The surface this binder covers is mostly greasy, built from prolines, leucines, alanines and an isoleucine, with a few polar side chains and some exposed backbone among them. It belongs to a cupin domain-containing protein from Microbispora, and the binder is a nanobody. Nobody measured binding here: the structures and the outcomes below all come out of a structure prediction model.

Target sequence: MTANAPTLTRTRLADIAHALATSPDEWIQRVRLSTDGRWYERLHSDDDHEIWLISWLPGQSTGFHDHGGSRGAFAVALGTLREHDVTVERDLHAGDAREFGPDYVHEVRNVSTAPAVSVHVYSPPLSTMSRYDLTDGRLTKVAEEGAEQW

Starting nanobody: QVQLQESGGGLVQAGGSLRLSCAASGQISGVFLFGWFRQAPGKEREFVALIDLVEGDTYYADSVQGRFTISRDNAETTVYLQMNSLKPEDTAVYYCAALGVVVTGEVELRYYWGQGTQVTVSS

Predicted starting complex, target first:
Amino acid sequence: MTANAPTLTRTRLADIAHALATSPDEWIQRVRLSTDGRWYERLHSDDDHEIWLISWLPGQSTGFHDHGGSRGAFAVALGTLREHDVTVERDLHAGDAREFGPDYVHEVRNVSTAPAVSVHVYSPPLSTMSRYDLTDGRLTKVAEEGAEQW
Amino acid sequence: QVQLQESGGGLVQAGGSLRLSCAASGQISGVFLFGWFRQAPGKEREFVALIDLVEGDTYYADSVQGRFTISRDNAETTVYLQMNSLKPEDTAVYYCAALGVVVTGEVELRYYWGQGTQVTVSS
Repeated sequence: MTANAPTLTRTRLADIAHALATSPDEWIQRVRLSTDGRWYERLHSDDDHEIWLISWLPGQSTGFHDHGGSRGAFAVALGTLREHDVTVERDLHAGDAREFGPDYVHEVRNVSTAPAVSVHVYSPPLSTMSRYDLTDGRLTKVAEEGAEQW
Repeated sequence: QVQLQESGGGLVQAGGSLRLSCAASGQISGVFLFGWFRQAPGKEREFVALIDLVEGDTYYADSVQGRFTISRDNAETTVYLQMNSLKPEDTAVYYCAALGVVVTGEVELRYYWGQGTQVTVSS
């Protein structure tokens, strides 16, 4: 039995994301922007979790995706992001956090007129990510990415 | 270019209050974030407070939560830091900061810093 596989709880992941998001010293001078899609940078990686910093110009989104079996959380550090799962959407403001289980599929998008920044935490670290189209309430897998592509 | 000018620093006894001001001028249309940072002698610059200009959300370092309030005057491009219940450990140079989006062929975040204003809290 391996003791390392999902050793961090969803609550702990959300706490990590929230703590970093509410500590601008940890991200304000690191964050960048990209017009070729969201800018992202891995802040931390070890055997039980990894942490990403992501910026979002207005309109940038993830598309619908999963997390390859990892649990996750994210917190908004700056601005507003809209999260859409299969059935619900919600707006998340600076200081808000979400946590989710290993099978969760969602899309995140910056629907505002200014840049946004978020902190994302996964346990175990991401290994794969599938992408989906959502049509008439149905998800259809359309691609799969491995960690080497990030 | 954005210029930031701090004022309001000085010497105050522990338990007292000060109000810092930061006037922004120049090409400020792309600025979406103002904040205050501070640097004590021999220490790294640290976050104090932040205000989001699009939604008005505010953030504070744990060490100042409940004692400091960041605000702005929408009639002018001035940001304030009200500092109450001051402690000797609040002694530092306080810097106003702004973050803006600049397009010069590529999009980038541009950081602007004021020159700083000294706050000294005597015990």

Numbering simply runs along each chain as shown. In the starting model, the binder's CDR1 put F32 and L33 against the target's L78, with F32 also reaching A114 and P115. In CDR2, L50 sat on P24, Y59 on A94, and E55 hydrogen-bonded to T80. CDR3 laid V101, V107 and L109 around the target's L33, while Y111 packed on I28 and Q29 and hydrogen-bonded to the backbone of I28 and V31. Framework residues F37 and F47 covered I28 and P24.

Round one combined three CDR2 substitutions, L50A, D52L and D57Y. The affinity conferred by the set was predicted to trail that of the baseline, so the start was kept. L50 had packed on P24, and A50 touched nothing steadily. L52, like D52, made only marginal contact, near L78 and G79. Y57 gained packing and a hydrogen bond at H93. Losing the larger greasy side chain at 50 may have cost more than Y57 brought, but the three changes weren't separated.

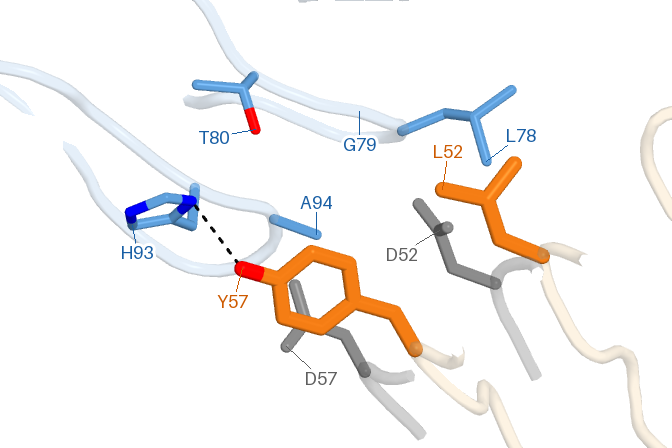
D57Y and D52L in close-up, old side chains gray, new ones orange, and the target's L78, G79, T80, H93 and A94 blue. Dashes in these pictures mark polar contacts in a single prediction; some don't hold up in repeat predictions, and the text doesn't count them.

Round two paired D57T in CDR2 with Y111H in CDR3. The D57T, Y111H variant showed better binding in the model, and both substitutions joined the baseline. T57 packed on A94, where D57 had only grazed H93. H111 gave up Y111's backbone hydrogen bonds and kept just light contact with I28 and Q29. Elsewhere, D52 now packed on L78, and Y59 moved from A94 to T22 and P24. The contacts at 111 don't explain a gain; those in CDR2 might, though the pair was never split.

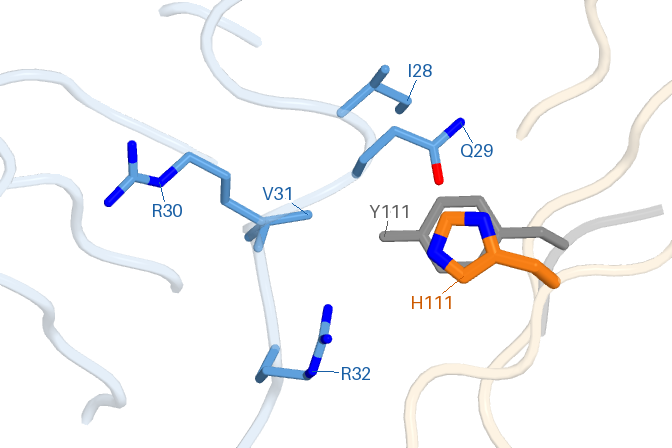
Y111H in close-up, with the target's I28, Q29, R30, V31 and R32.

Round three tried L33Y in CDR1 with Y59L in CDR2. Entry for the L33Y, Y59L variant of this binder. Verdict: impaired binder, by prediction, and the baseline stood. Y33 kept the packing on L78, added G79 and hydrogen-bonded to the backbone of P115. L59 stayed on T22 and picked up A94, but lost P24 and the hydrogen bond Y59 had made to the backbone of A77. Leucine has no hydroxyl to replace that bond, a likely part of the loss. L50 also came off P24.

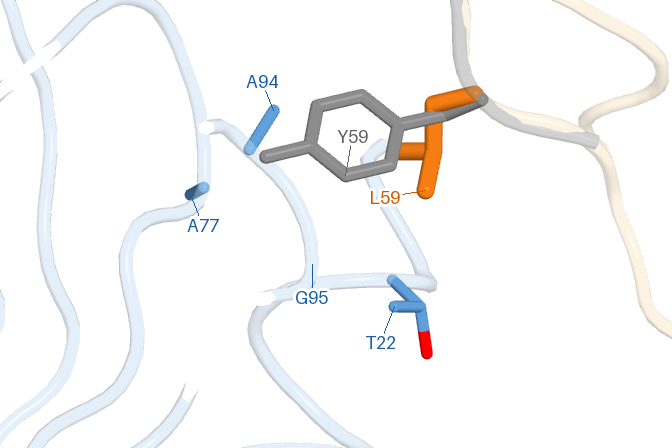
Y59L in close-up, the old binder laid onto the new pose, with the target's T22, A77, A94 and G95.

Round four took D52Y and Y59L in CDR2 plus E106S in CDR3. The affinity conferred by this trio was predicted to trail that of the baseline, which didn't change. Y52 packed on L78, G79 and A114 and hydrogen-bonded to the backbone of P115, more than D52 had managed on L78 alone. L59 held T22 and P24 but again lost the bond to A77's backbone, and T57 slipped off A94. Position 106 had no steady contact either way. The missing hydroxyl at 59 is again a reasonable suspect.

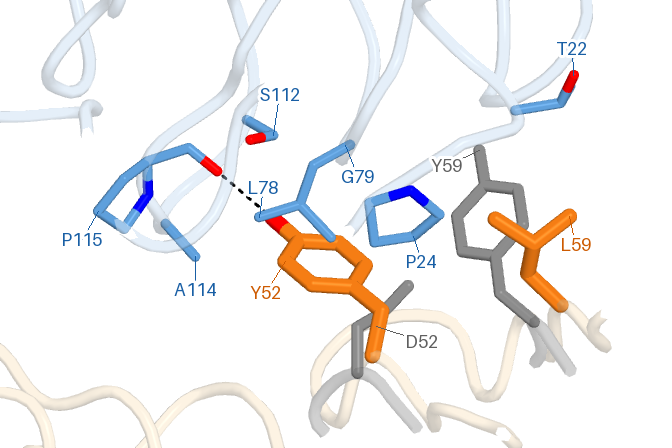
Y59L and D52Y in close-up, with the target's T22, P24, L78, G79, S112, A114 and P115.

Round five put E55D and G56D in CDR2 alongside L99R in CDR3. The E55D, G56D, L99R variant showed far poorer binding by prediction, so nothing was carried forward. In the baseline, E55 packed on G79 and hydrogen-bonded to T80 and H93, while L99 lightly touched I28. The model couldn't place the variant reliably, so there are no new contacts to compare. A charged arginine beside greasy I28 is one plausible problem.

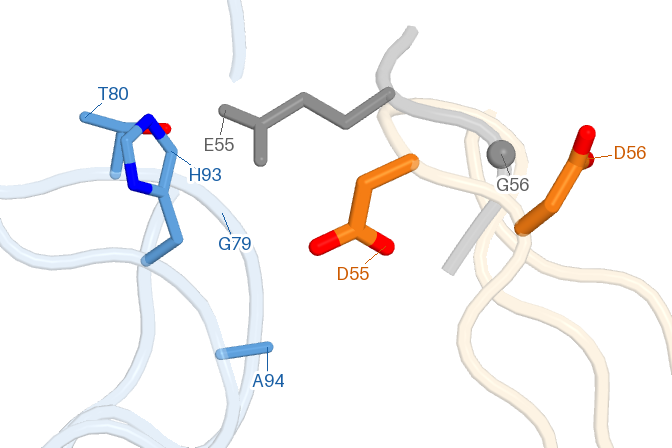
E55D and G56D in close-up, with the target's G79, T80, H93 and A94.

Round six changed two CDR2 residues, V54L and Y59K. Entry for the V54L, Y59K variant of this binder. Verdict: badly impaired binder, as predicted, leaving the baseline alone. V54 had made only slight contact with A114, whereas Y59 packed on T22 and P24 and bonded to A77's backbone. No trustworthy placement came back. Lysine swaps an aromatic ring for a flexible charged chain, which probably suits that packing poorly.

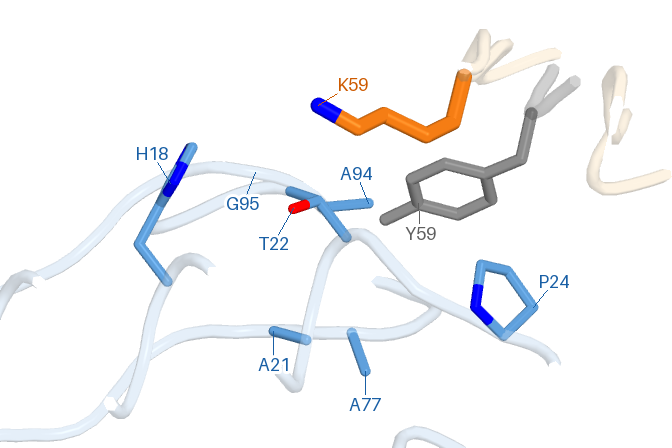
Y59K in close-up, with the target's H18, A21, T22, P24, A77, A94 and G95.

Round seven joined Y59F in CDR2 to L99R in CDR3. The affinity conferred by Y59F and L99R was predicted to trail that of the baseline by a wide margin, and the baseline held. F59 keeps the ring but lacks the hydroxyl, so it can't repeat the side-chain bond to A77's backbone; R99 brings charge next to I28. Either could have hurt. The predicted complex was too uncertain to say which.

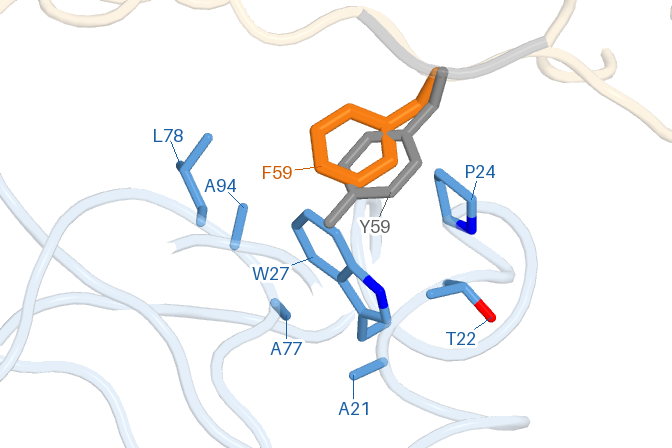
Y59F in close-up, with the target's A21, T22, P24, W27, A77, L78 and A94.

Round eight enlarged two CDR3 side chains, V107Y and L109F. The V107Y, L109F variant showed much poorer binding in the prediction, and the baseline was retained. V107 had packed on T35 and L57, and L109 on V31, R32 and the target's L33. Both replacements are bulkier, so crowding is a fair guess, but without a dependable pose it remains one.

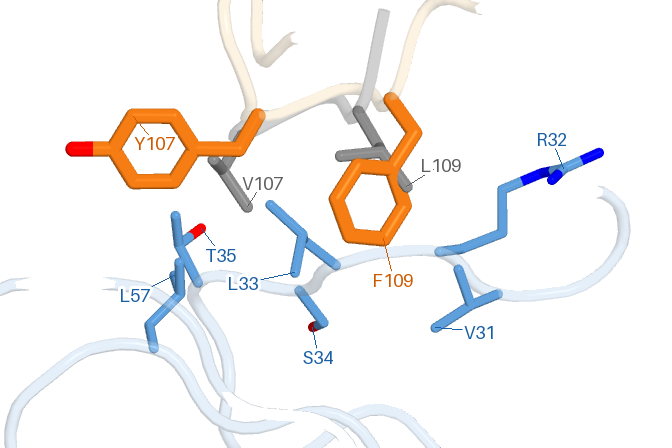
L109F and V107Y in close-up, with the target's V31, R32, L33, S34, T35 and L57.

Round nine spread three substitutions over the loops: F32M in CDR1, L50V in CDR2 and V107Q in CDR3. Entry for the F32M, L50V, V107Q variant of this binder. Verdict: strongly impaired binder, by prediction, with no change to the baseline. F32 had covered L78 and P115, L50 had covered P24, and V107 had covered T35 and L57. Polar glutamine is an awkward stand-in for valine in such packing, but the model gave no firm new arrangement, and the blame can't be divided.

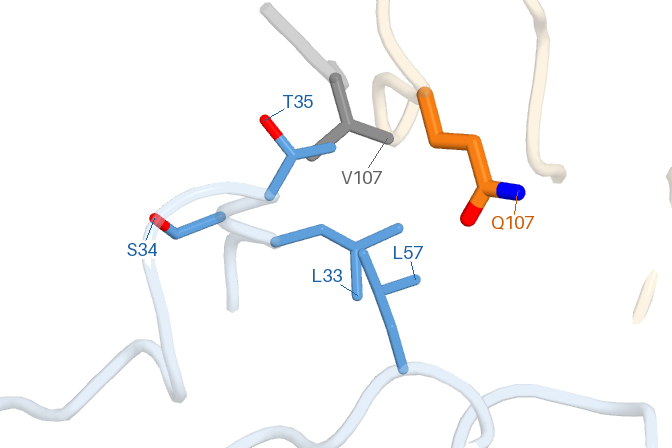
V107Q in close-up, with the target's L33, S34, T35 and L57.

Round ten tested D52G and Y59W in CDR2 with L99Q in CDR3. The affinity conferred by these three was predicted to trail that of the baseline by a long way, and they were dropped. G52 has no side chain to pack on L78 as D52 did. W59 is larger than Y59 and has no hydroxyl, and Q99 is polar where L99 brushed I28. Any of these may have contributed; the new pose was too unsure to tell.

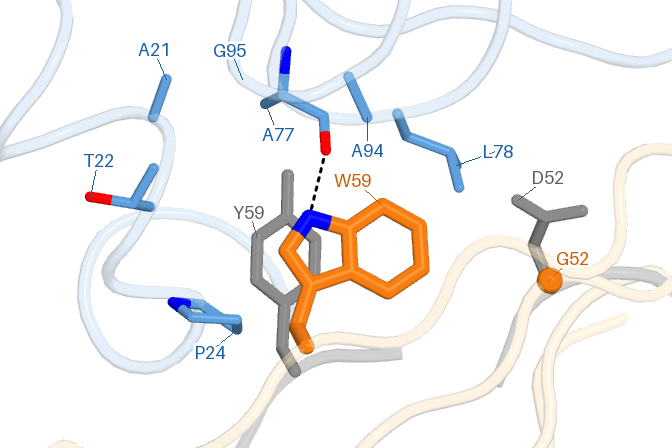
Y59W and D52G in close-up, with the target's A21, T22, P24, A77, L78, A94 and G95.

Round eleven brought D52Y and E55D in CDR2 together with V101L in CDR3. The D52Y, E55D, V101L variant showed poorer binding, as modelled, and the baseline remained. Y52 again packed on L78 and G79 and bonded to P115's backbone. L101 kept V101's contacts with the target's L33 and P115. D55, however, only grazed G79, losing E55's hydrogen bonds to T80 and H93, and T57 left A94. Aspartate's shorter side chain is a likely reason for the lost bonds.

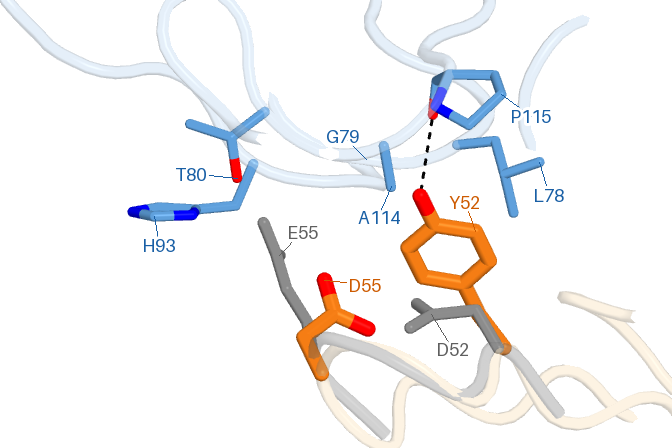
D52Y and E55D in close-up, with the target's L78, G79, T80, H93, A114 and P115.

Round twelve tried L50M and E55W in CDR2 with V107L in CDR3. Entry for the L50M, E55W, V107L variant of this binder. Verdict: severely impaired binder, by prediction, so the baseline was untouched. M50 held P24 and added W27. W55 packed on and bonded to T80 but lost G79 and H93, and L107 kept L57 but not T35. D52 and T57 also lost their packing on L78 and A94. Trading glutamate's charge for a bulky ring may have disturbed CDR2.

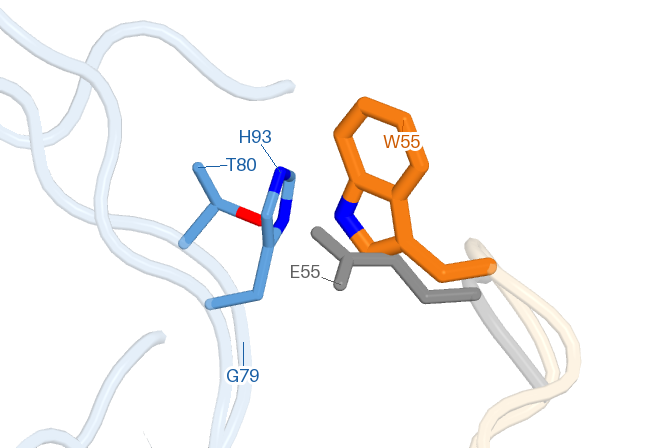
E55W in close-up, with the target's G79, T80 and H93.

Round thirteen made two modest CDR2 substitutions, D52E and V54I. The affinity conferred by D52E and V54I was predicted to trail that of the baseline heavily, and neither was kept. Locally little looked wrong: E52 still packed on L78, and I54 sat more firmly on A114 than V54 had. But Y59 traded T22 for A94, and T57 lost A94. Those shifts don't really account for so large a drop.

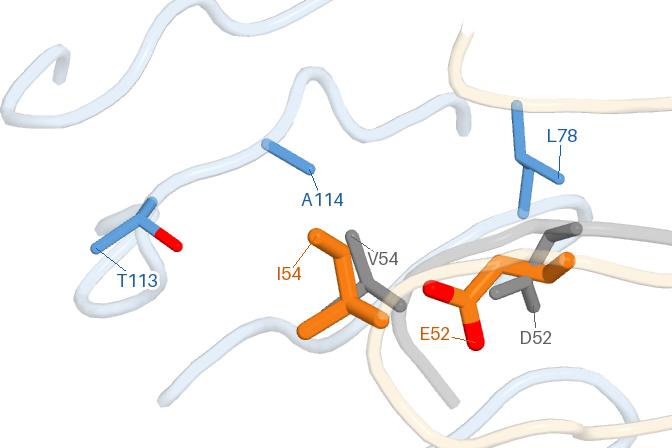
V54I and D52E in close-up, with the target's L78, T113 and A114.

Round fourteen paired D52L with Y59F, both in CDR2. The D52L, Y59F variant showed far poorer binding in the model, and the baseline carried on. L52 packed on L78 just as D52 had. F59 moved to A94, losing T22, P24 and the bond to A77's backbone, while E55 lost its bond to H93 and V101 its packing on P115. Absence of the tyrosine hydroxyl fits the lost A77 bond, though D52L came along too.

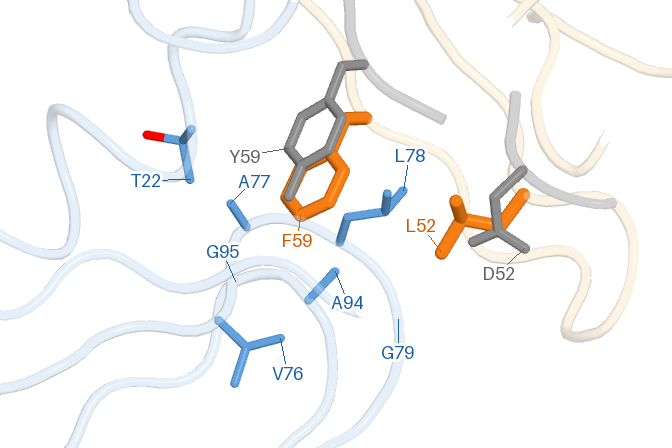
Y59F and D52L in close-up, with the target's T22, V76, A77, L78, G79, A94 and G95.

Round fifteen combined D52Y and V54A in CDR2 with V101S in CDR3. Entry for the D52Y, V54A, V101S variant of this binder. Verdict: improved binder, by prediction, and all three entered the baseline. Y52 packed on L78, G79 and A114 and hydrogen-bonded to the backbone of A114 and P115. E55 swapped its H93 bond for ones to S112 and T80's backbone. A54 touched T113 and A114 lightly, and S101 kept only slight contact with the target's L33. Tyrosine's ring and hydroxyl suit this mix of greasy surface and open backbone, but Y52 had lost in other company, so the smaller neighbors may matter.

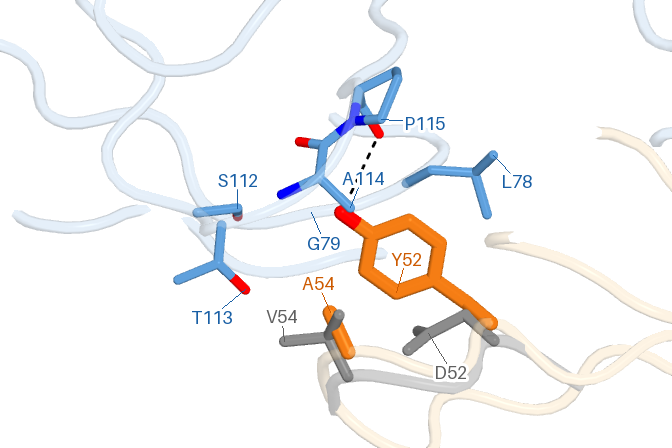
D52Y and V54A in close-up, with the target's L78, G79, S112, T113, A114 and P115.

Round sixteen tried T57M in CDR2 and L109R in CDR3. The affinity conferred by T57M and L109R was predicted to trail that of the new baseline by a large margin, and it stayed in place. T57 had packed on A94 and L109 on the target's L33. The variant's pose wasn't reliable, but a charged arginine replacing leucine against a leucine is a plausible fault.

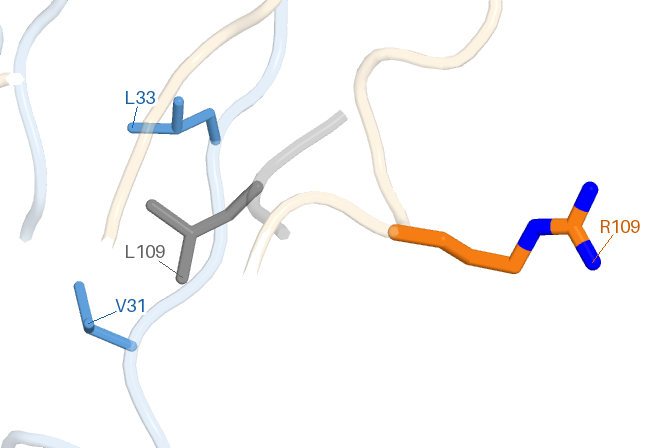
L109R in close-up, the variant laid onto the earlier design's pose, with the target's V31 and L33.

Round seventeen placed two tryptophans in CDR2, L50W and Y52W. The L50W, Y52W variant showed much poorer binding by prediction, and the baseline was kept. L50 had packed on P24, and Y52 had its packing plus bonds to the backbone of A114 and P115. W52 lacks the hydroxyl and both side chains are bulkier, so lost bonds or crowding could be involved. The model offered no settled interface to check.

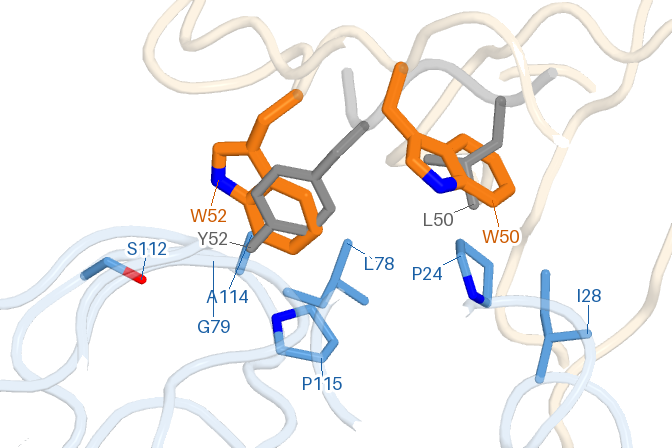
Y52W and L50W in close-up, with the target's P24, I28, L78, G79, S112, A114 and P115.

Round eighteen changed Y52R, E55Q and Y59F, all in CDR2. Entry for the Y52R, E55Q, Y59F variant of this binder. Verdict: heavily impaired binder, as predicted, and the baseline stood. These three residues had supplied the side-chain bonds to the backbone of A114, P115, T80 and A77. F59 can't make its share without a hydroxyl, and R52 and Q55 both change the charge. No confident placement emerged to separate them.

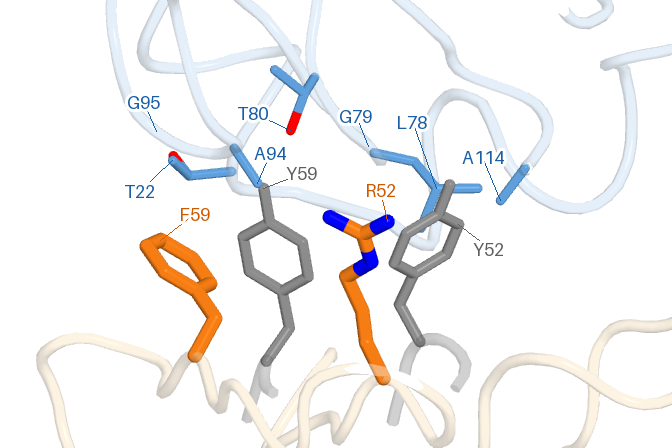
Y59F and Y52R in close-up, with the target's T22, L78, G79, T80, A94, G95 and A114.

The best design overall was therefore the one from round fifteen, carrying D52Y, V54A, D57T, V101S and Y111H. It was predicted to be far better than the start.

Final nanobody: QVQLQESGGGLVQAGGSLRLSCAASGQISGVFLFGWFRQAPGKEREFVALIYLAEGTTYYADSVQGRFTISRDNAETTVYLQMNSLKPEDTAVYYCAALGSVVTGEVELRHYWGQGTQVTVSS

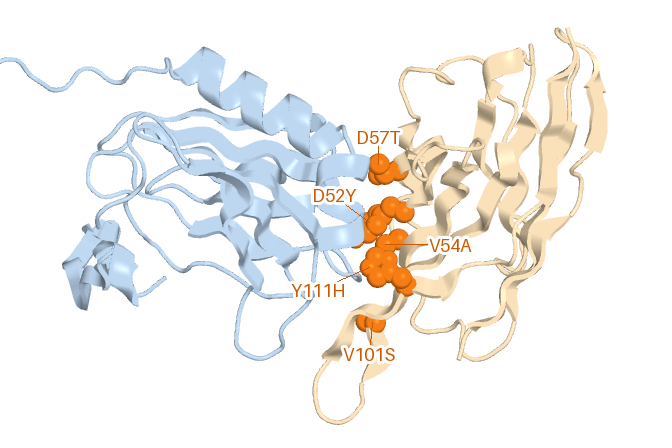
The whole final complex, target pale blue and binder pale orange, with the side chains that differ from the start as orange spheres.

So what does this target want? The predictions favor a CDR2 that pairs greasy packing with well-placed polar groups. Y59 looks like the residue to protect: leucine, lysine, phenylalanine and tryptophan all sat in losing sets, and the phenylalanine results hint that the hydroxyl counts, though companions changed every time. Position 52 favors tyrosine, for L78, G79 and the backbone near P115, but it won only alongside V54A and V101S. Keep glutamate at 55, since aspartate, glutamine and tryptophan all came with losses. Small threonine suits 57 beside A94, and small alanine looks safer at 54 than leucine or isoleucine.

Around those, the predictions favor greasy side chains: L50 on P24, F32 and L33 near P115 and L78, L99 on I28, and V107 and L109 around the target's L33. Every replacement tried at these positions was in a losing set, never alone. F37 and F47 also cover I28 and P24, but weren't varied. H111 and S101 came in with winning sets, yet their own contacts are weak, so their value is unresolved. What to avoid, on this evidence, is charge at 59, 99 or 109, a shortened side chain at 55, and extra bulk at 54, 107 or 109.